The target is an archaeal alanyl-tRNA editing protein, possibly a single domain of it.

Target sequence: MQHLHDSQTLEFTTTVTGVTDGRFVELAETYFYPVGGGQPHDEGVIRRGNDEFHVTFVKKVAGTVSHEVDRAGLAVGDTVHCSIQAARRRKLMRSHTAAHIVSALMIKKTGAKITGNQLSTEKVRIDYNTEHYDVDLLRSLIEEANTVIARKLPVTTRIVPRAEAERMPGVAQLAKGLPPGVEDIRLVVIEGFDTQACGGTHVANTGEIGTLSFLKAENKGKMNRRVYFTVND

Starting nanobody, numbered sequentially along the chain: QVQLQESGGGLVQAGGSLRLSCAASGITIDKFDLAWYRQTPGKQRERIAIITNGDDTTYVDSVKGRFTISRDDAKNTMYLQMNSLIPEDTAVYYCNLGLKRGWLSYDFWGRGTQVTVSS

Computed backbone of the complex, before any changes:
Amino acid sequence: MQHLHDSQTLEFTTTVTGVTDGRFVELAETYFYPVGGGQPHDEGVIRRGNDEFHVTFVKKVAGTVSHEVDRAGLAVGDTVHCSIQAARRRKLMRSHTAAHIVSALMIKKTGAKITGNQLSTEKVRIDYNTEHYDVDLLRSLIEEANTVIARKLPVTTRIVPRAEAERMPGVAQLAKGLPPGVEDIRLVVIEGFDTQACGGTHVANTGEIGTLSFLKAENKGKMNRRVYFTVND
Amino acid sequence: QVQLQESGGGLVQAGGSLRLSCAASGITIDKFDLAWYRQTPGKQRERIAIITNGDDTTYVDSVKGRFTISRDDAKNTMYLQMNSLIPEDTAVYYCNLGLKRGWLSYDFWGRGTQVTVSS
Repeated sequence: MQHLHDSQTLEFTTTVTGVTDGRFVELAETYFYPVGGGQPHDEGVIRRGNDEFHVTFVKKVAGTVSHEVDRAGLAVGDTVHCSIQAARRRKLMRSHTAAHIVSALMIKKTGAKITGNQLSTEKVRIDYNTEHYDVDLLRSLIEEANTVIARKLPVTTRIVPRAEAERMPGVAQLAKGLPPGVEDIRLVVIEGFDTQACGGTHVANTGEIGTLSFLKAENKGKMNRRVYFTVND
Repeated sequence: QVQLQESGGGLVQAGGSLRLSCAASGITIDKFDLAWYRQTPGKQRERIAIITNGDDTTYVDSVKGRFTISRDDAKNTMYLQMNSLIPEDTAVYYCNLGLKRGWLSYDFWGRGTQVTVSS
């Protein structure tokens, strides 16, 4: 999965290594993001010469990345040129990095733990645990996130051995709780601000995110609070 | 190598029942949240049922009261009991193992099994 190493590549050439039921395509190399971690899959196009096959869903199946296409015709051994839909991918990257900033501020200000998330091209949802429901605090966290964005901080990724992650403050408890067989942890670093374990795609600089707007907050139960925000140009 | 294999699909008359199974190999399911999704041609895949590793269940409104998700961690298998089937339930059904920890996700998918409900 090449997006783990390079989330900025949106066009690439590769070969078809598998086709299932005429619709599910495996590639020797792919930058398409498979759905996971609260981030939706990529969409895009696989081209063989003048023939276009639209990628409508991407997931992991049996240890490989499966690309669902809108029509049959691709065959094993085909050389293809792939284009990830740039507007969708860029919006999800901006939204994911924004979610890291909001999450980091929430943890710093409240001590709450993030219990869930969902990104979309329209909005971002973060769930967290706390007894208190304070909409004004949540609004202020979104506005503070905008000041962090304006600092134009570099965003980088690196993969570290699990044993190393288990000794890193802020990552250790998450790393220790992962299933057996997970040997490496991918870190996303917002320089001078935050480091979190993450498998998603991110911008290279916080200045690329744009502006966040508070959308709403919900009380989802005794210890379950939810905030929504939008990511604007 | 992790594999998920769905079984129990097929053709059934409206009002009937089916039980789908999903057997996992190459991984144990006990720490995962388990889910069933379905997809009709030309539409996006929908998660219809989830059972957490704590046995909490959630269903979409269109299947509540008719479908029951369950897990048998000792047999490394999950199930979907589908009762009172209607033609709108016709779809390919996919099983999913999911583990979310912060922004990390470990997801595995089956290849799907067709369910066809005749009127």

All structures here, and all gains, losses and ties, are computed rather than measured.

## Candidate 1: positions 103 and 104

Editing the binder's CDR3, Trp103 to Phe and Leu104 to Gly, makes predicted affinity fall sharply. In the starting template, Trp103 lies against target His96, Ala99, His100, Asn117, Gln196 and Cys198 and hydrogen-bonds to Gln196, while Leu104 covers target Ala197 and Cys198. The candidate cannot be placed reliably, so lost packing and a looser loop are only possible explanations.

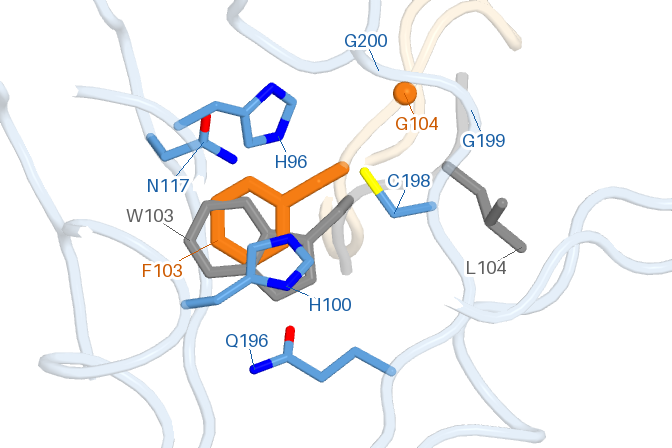
Trp103 to Phe and Leu104 to Gly, with old side chains gray, new ones orange, and target residues including His100, Gln196 and Cys198 blue. Here and below, any dashes link polar atoms that lie close in one sampled model; the text follows the consensus of the predictions, so the two can differ.

## Candidate 2: position 103

Trp103 to Phe alone is predicted to be harmless, though no improvement, and the template stays. Phe keeps the same neighbors and adds target Ser103, but cannot hydrogen-bond to Gln196. Binder Ile27 gains contact with target Pro179, while binder Ser105 leaves target Gly36. This tie implicates Gly104 in the previous loss, at least alongside Phe103.

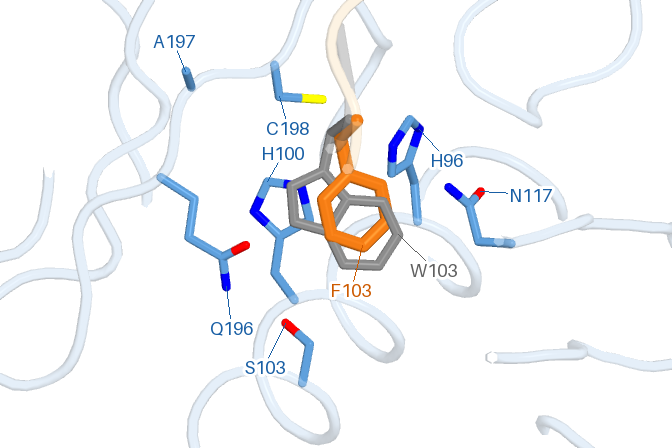
Trp103 to Phe among target His96, His100, Ser103 and Gln196.

## Candidate 3: positions 101 and 103

With Arg101 to Ile and Trp103 to Met, both in CDR3, the design ranks lower. The template's Arg101 only grazes target Leu174, Gly177 and Leu178. Flexible Met may fill the Trp site less well than a flat ring, but there is no dependable model of this complex, and the two effects cannot be separated.

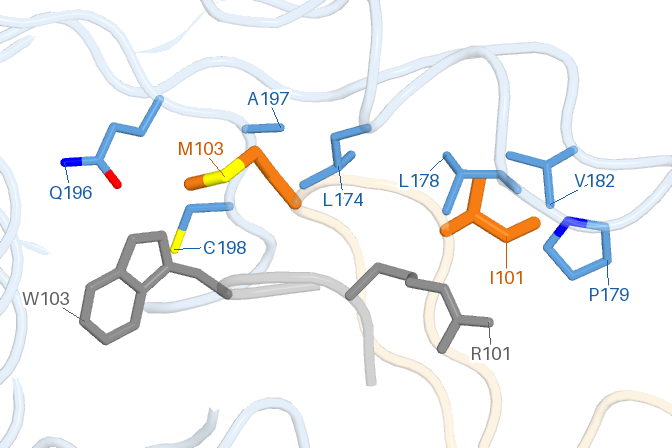
Arg101 to Ile and Trp103 to Met, overlaid on the template's pose near target Leu174, Leu178 and Gln196.

## Candidate 4: positions 57 and 107

Thr57 to Ile in CDR2, together with Asp107 to Glu in CDR3, is strongly favored by the calculation. Neither residue at 57 has a lasting target contact. Asp107 brushes target Val35 and Lys60, and Glu107 only Lys60, so direct contacts explain little.

Nearby, binder Tyr106 gains packing against target Leu178 and binder Phe108 against target Pro179, while binder Ser105 loses target Gly36. The longer acid may let CDR3 settle differently, though this pair alone cannot assign credit. Both edits enter the template.

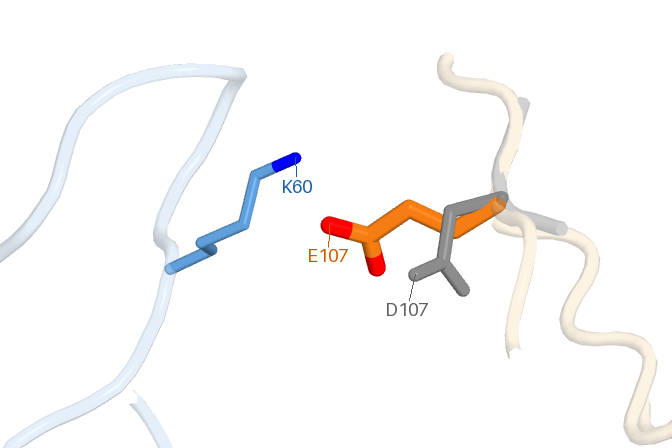
Asp107 to Glu near target Lys60, with the old binder overlaid on the new pose.

## Candidate 5: position 103

Trp103 to Tyr is expected to give a much weaker binder. In this template, Trp hydrogen-bonds to both His100 and Gln196 of the target. Tyr keeps the surrounding packing but bonds instead to target Ser103 and the Ala99 backbone. Binder Val2 and Phe108 lose target Pro180 and Pro179, respectively, and the salt bridge from binder Lys43 to target Asp21 disappears. Accommodating the hydroxyl may shift the whole nanobody.

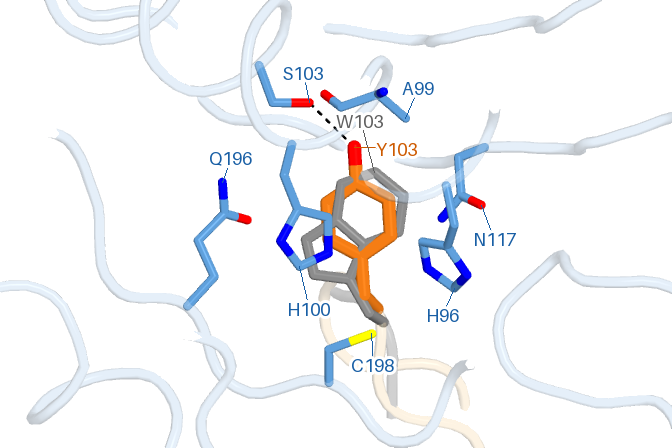
Trp103 to Tyr beside target Ala99, His100, Ser103 and Gln196.

## Candidate 6: position 107

Predicted affinity falls steeply with Glu107 to Gln. The faint contact with target Lys60 goes, as does the packing of binder Ile27 against target Pro180. Gln is about as long as Glu but neutral, which suggests that attraction to the lysine matters even without a close salt bridge.

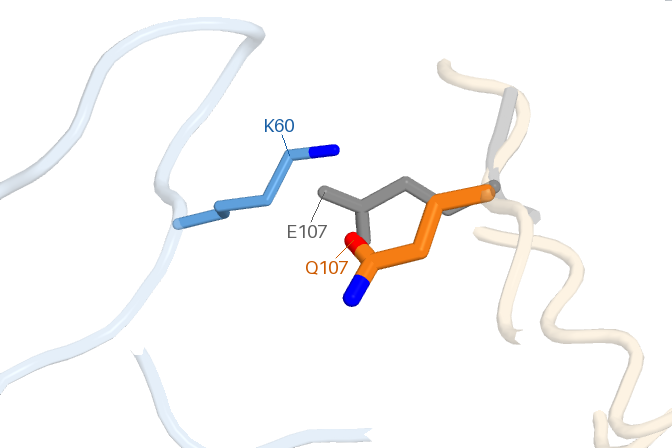
Glu107 to Gln near target Lys60.

## Candidate 7: position 99

Leu99 to Thr, in CDR3, is predicted to be very harmful. Leu rests against target Pro179, whereas Thr makes no persistent contact. The shorter, more polar side chain probably cannot cover the proline's nonpolar ring.

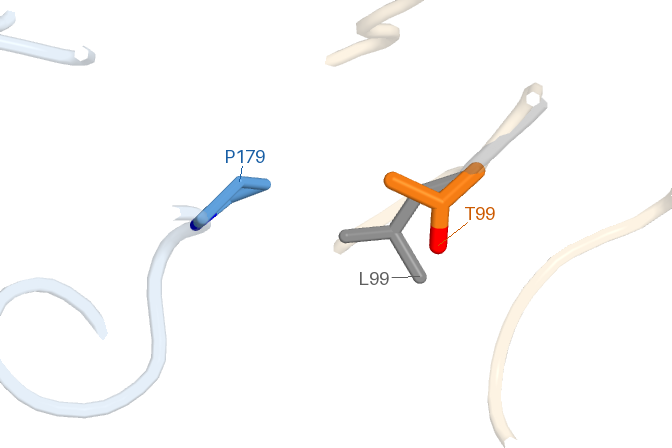
Leu99 to Thr beside target Pro179.

## Candidate 8: positions 106 and 108

The calculation disfavors Tyr106 to Thr combined with Phe108 to Met. In the template's CDR3, Tyr106 spans target Leu178, Pro179 and Val182, and Phe108 also meets Pro179. Neither replacement stays in contact, and binder Ile27 loses target Pro180. Broad aromatic faces seem to suit this hydrophobic loop, although each edit's share is unknown.

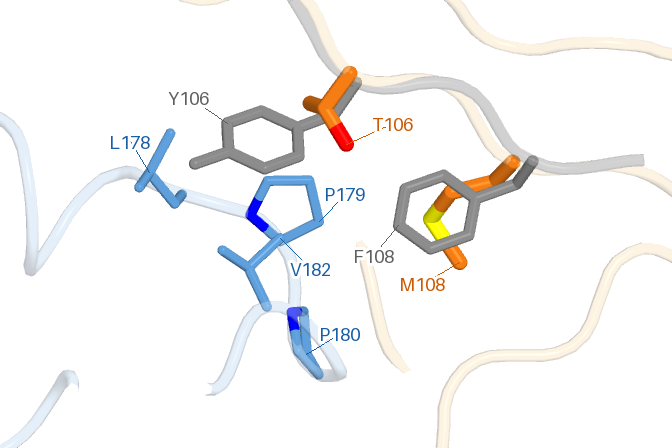
Tyr106 to Thr and Phe108 to Met near target Leu178, Pro179, Pro180 and Val182.

## Candidate 9: position 31

With Lys31 to Arg in CDR1, predicted affinity rises. Lys has no stable partner, while Arg hydrogen-bonds to the backbone of target Gly177. Both are positive, so the gain plausibly comes from the longer reach of Arg and its fit to a backbone carbonyl. Arg31 joins the template.

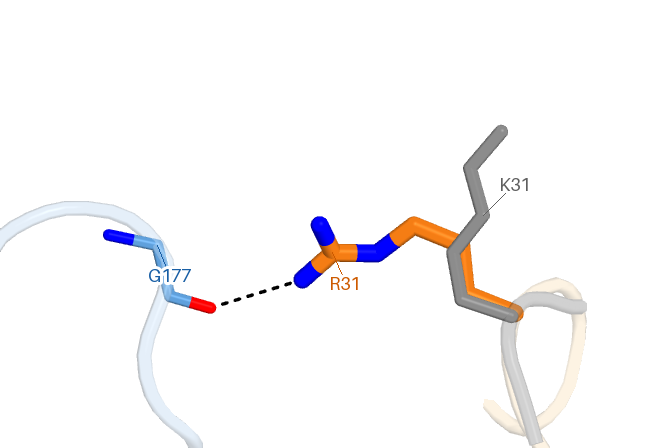
Lys31 to Arg beside target Gly177.

## Candidate 10: position 107

Reverting Glu107 to Asp ranks much lower. The light contact with target Lys60 disappears. Binder Arg31 also loses its bond to target Gly177, and binder Lys43 and Arg101 lose packing against target Asp21 and Leu178, respectively. A new hydrogen bond from binder Gln44 to target Lys59 does not compensate. Because Ile57 remains, this supports a role for Glu107 in the earlier gain, with length apparently mattering as well as charge.

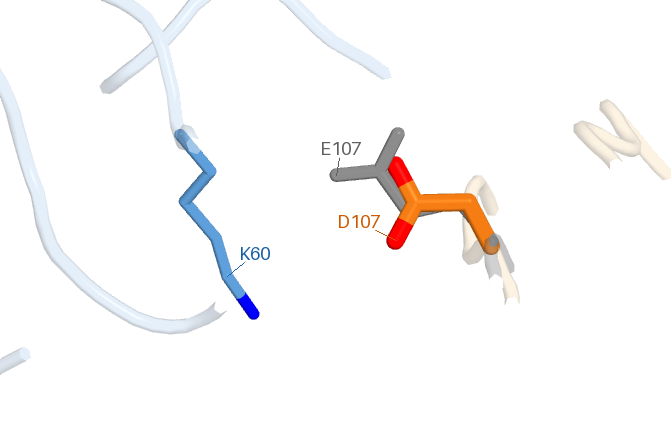
Glu107 to Asp near target Lys60.

## Candidate 11: positions 32 and 107

Pairing Phe32 to Tyr in CDR1 with Glu107 to Asp is strongly disfavored by the calculation. Phe32 skims target Pro179, whereas Tyr packs against Pro180, and binder Trp103 adds target Ile114. However, Asp107 again loses target Lys60, and binder Arg31, Lys43 and Arg101 lose contacts with target Gly177, Asp21 and Leu174, respectively. Given its effect alone, Asp107 is the likely cause.

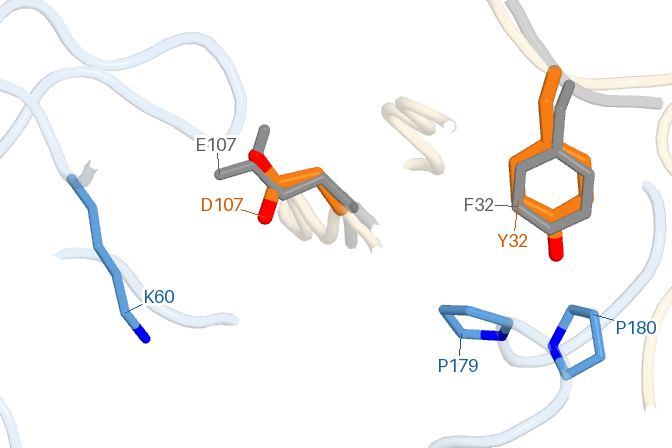
Phe32 to Tyr and Glu107 to Asp with target Lys60, Pro179 and Pro180.

## Candidate 12: positions 32 and 98

Phe32 to Tyr with Gly98 to Gln, in CDR3, leaves predicted affinity about level. Tyr32 only skims target Pro179, as Phe does, and neither residue at 98 engages the target steadily. Both positions appear peripheral enough to accept these edits, and the template is unchanged.

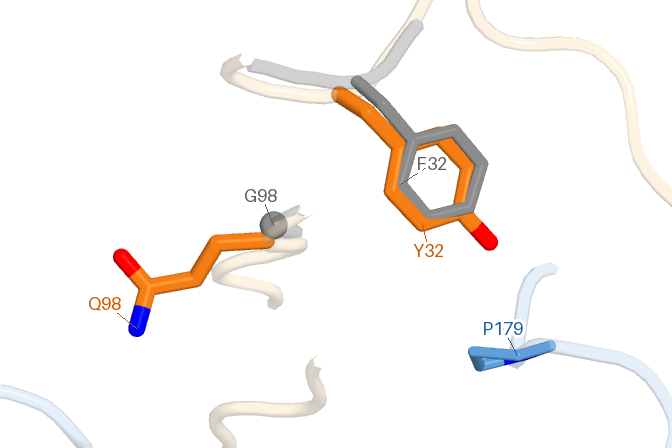
Phe32 to Tyr and Gly98 to Gln with target Pro179.

## Candidate 13: positions 104 and 108

A candidate carrying Leu104 to Ile and Phe108 to Gly is expected to be a far weaker binder. Ile keeps target Ala197 and Cys198 but misses Leu178, which Leu reaches in this template. Gly108 gives up target Pro179, and binder Tyr106 also loses Leu178. Thinner coverage of this hydrophobic loop probably explains the drop, and either edit could contribute.

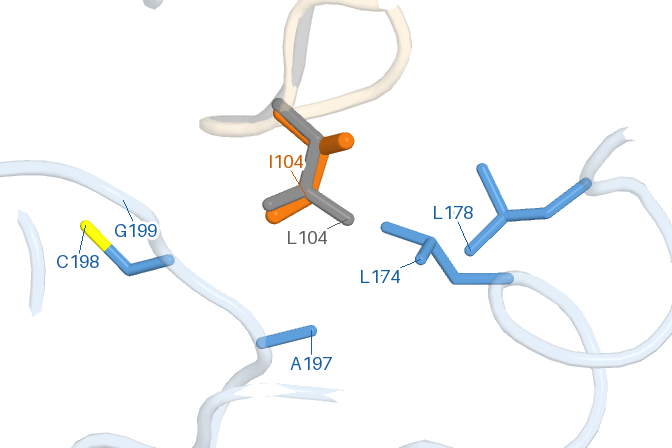
Leu104 to Ile among target Leu174, Leu178, Ala197 and Cys198.

## Candidate 14: positions 105 and 106

Ser105 to Leu plus Tyr106 to Met ranks far lower. The template's Ser105 hydrogen-bonds to the backbone of target Gly37, and Tyr106 covers target Leu178, Pro179 and Val182. Leu brings bulk without a hydroxyl, and Met lacks the ring. Either could matter, but the candidate's placement is too uncertain to show what happens.

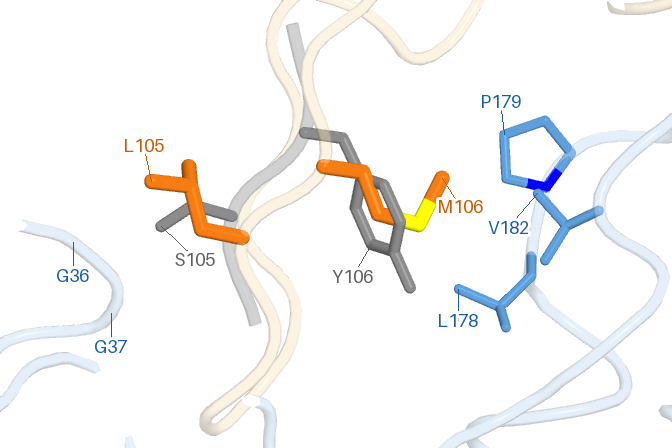
Ser105 to Leu and Tyr106 to Met near target Gly37, Leu178, Pro179 and Val182.

## Candidate 15: positions 101 and 103

Together, Arg101 to Val and Trp103 to Tyr are predicted to be highly harmful. Arg101 now lies along target Leu174 and Leu178, while the shorter Val reaches only Leu174. Tyr again trades the bonds to target His100 and Gln196 for bonds to Ser103 and the Ala99 backbone, and here it also loses packing against Gln196. Tyr103 is costly alone on an earlier template, so the effect of Val remains unclear.

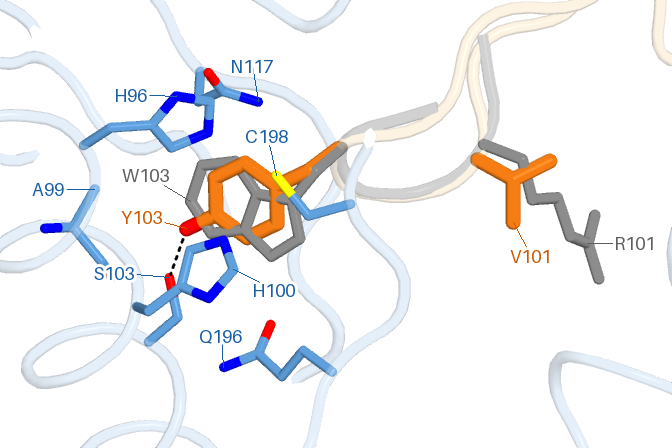
Arg101 to Val and Trp103 to Tyr with target Ala99, His100, Ser103 and Gln196.

## Candidate 16: position 103

On the current template, Trp103 to Phe makes predicted affinity fall sharply. Phe retains the packing and adds target Ser103, but forfeits the hydrogen bonds to target His100 and Gln196. Binder Lys43 also loses its packing and salt bridge with target Asp21. The same edit is neutral in the starting design, where Trp lacks the His100 bond, so the later interface may depend more on the indole.

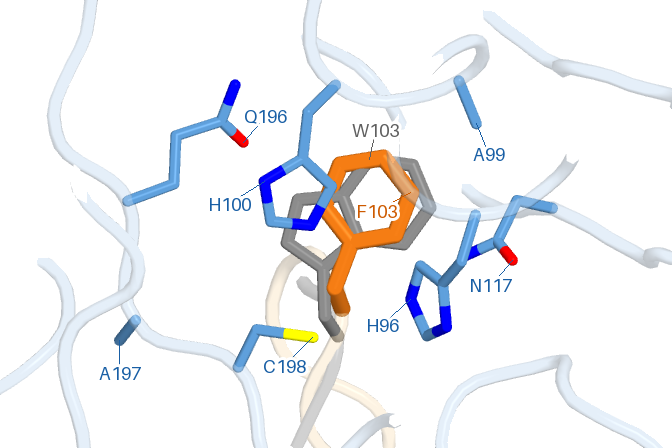
Trp103 to Phe among target His96, His100, Asn117 and Gln196.

## The resulting design

Candidate 9 is the best overall and ranks far higher than the start. It carries Lys31 to Arg, Thr57 to Ile and Asp107 to Glu.

Final sequence: QVQLQESGGGLVQAGGSLRLSCAASGITIDRFDLAWYRQTPGKQRERIAIITNGDDITYVDSVKGRFTISRDDAKNTMYLQMNSLIPEDTAVYYCNLGLKRGWLSYEFWGRGTQVTVSS

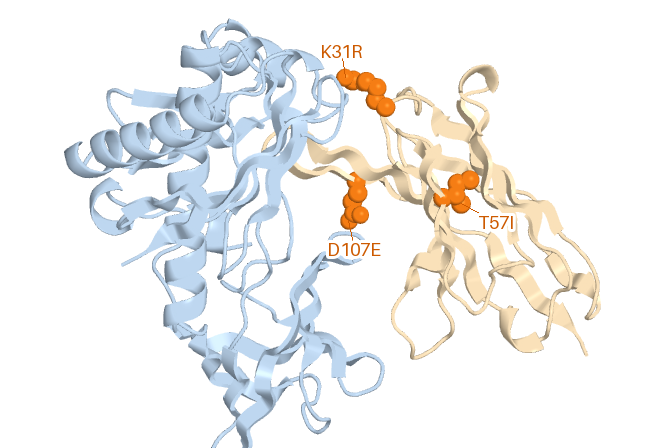
The final complex, with the target pale blue, the binder pale orange and side chains that differ from the start as orange spheres.

## What this target wants

The predictions favor an interface carried by CDR3. Binder Trp103 supplies a large, hydrogen-bonding ring beside target His100 and Gln196. Binder Leu99, Leu104, Tyr106 and Phe108 together cover target Leu178, Pro179 and Val182 with leucine and aromatic surfaces. Binder Arg101 lies along target Leu174 and Leu178, and the small, polar Ser105 bonds to target Gly37. The evidence for positions 101, 104, 105, 106 and 108 comes from paired edits.

At the edges, the calculation prefers Arg31, which reaches the target's Gly177 backbone, and Glu107, apparently for both charge and length. Ile57 has no demonstrated role of its own. The modelled framework contacts, including binder Lys43 with target Asp21, remain untested by direct edits.

The predictions argue against replacing Trp103 in the final interface, even with another aromatic, against shortening or neutralizing Glu107, and against trimming the side chains that cover the target's Leu178 and Pro179.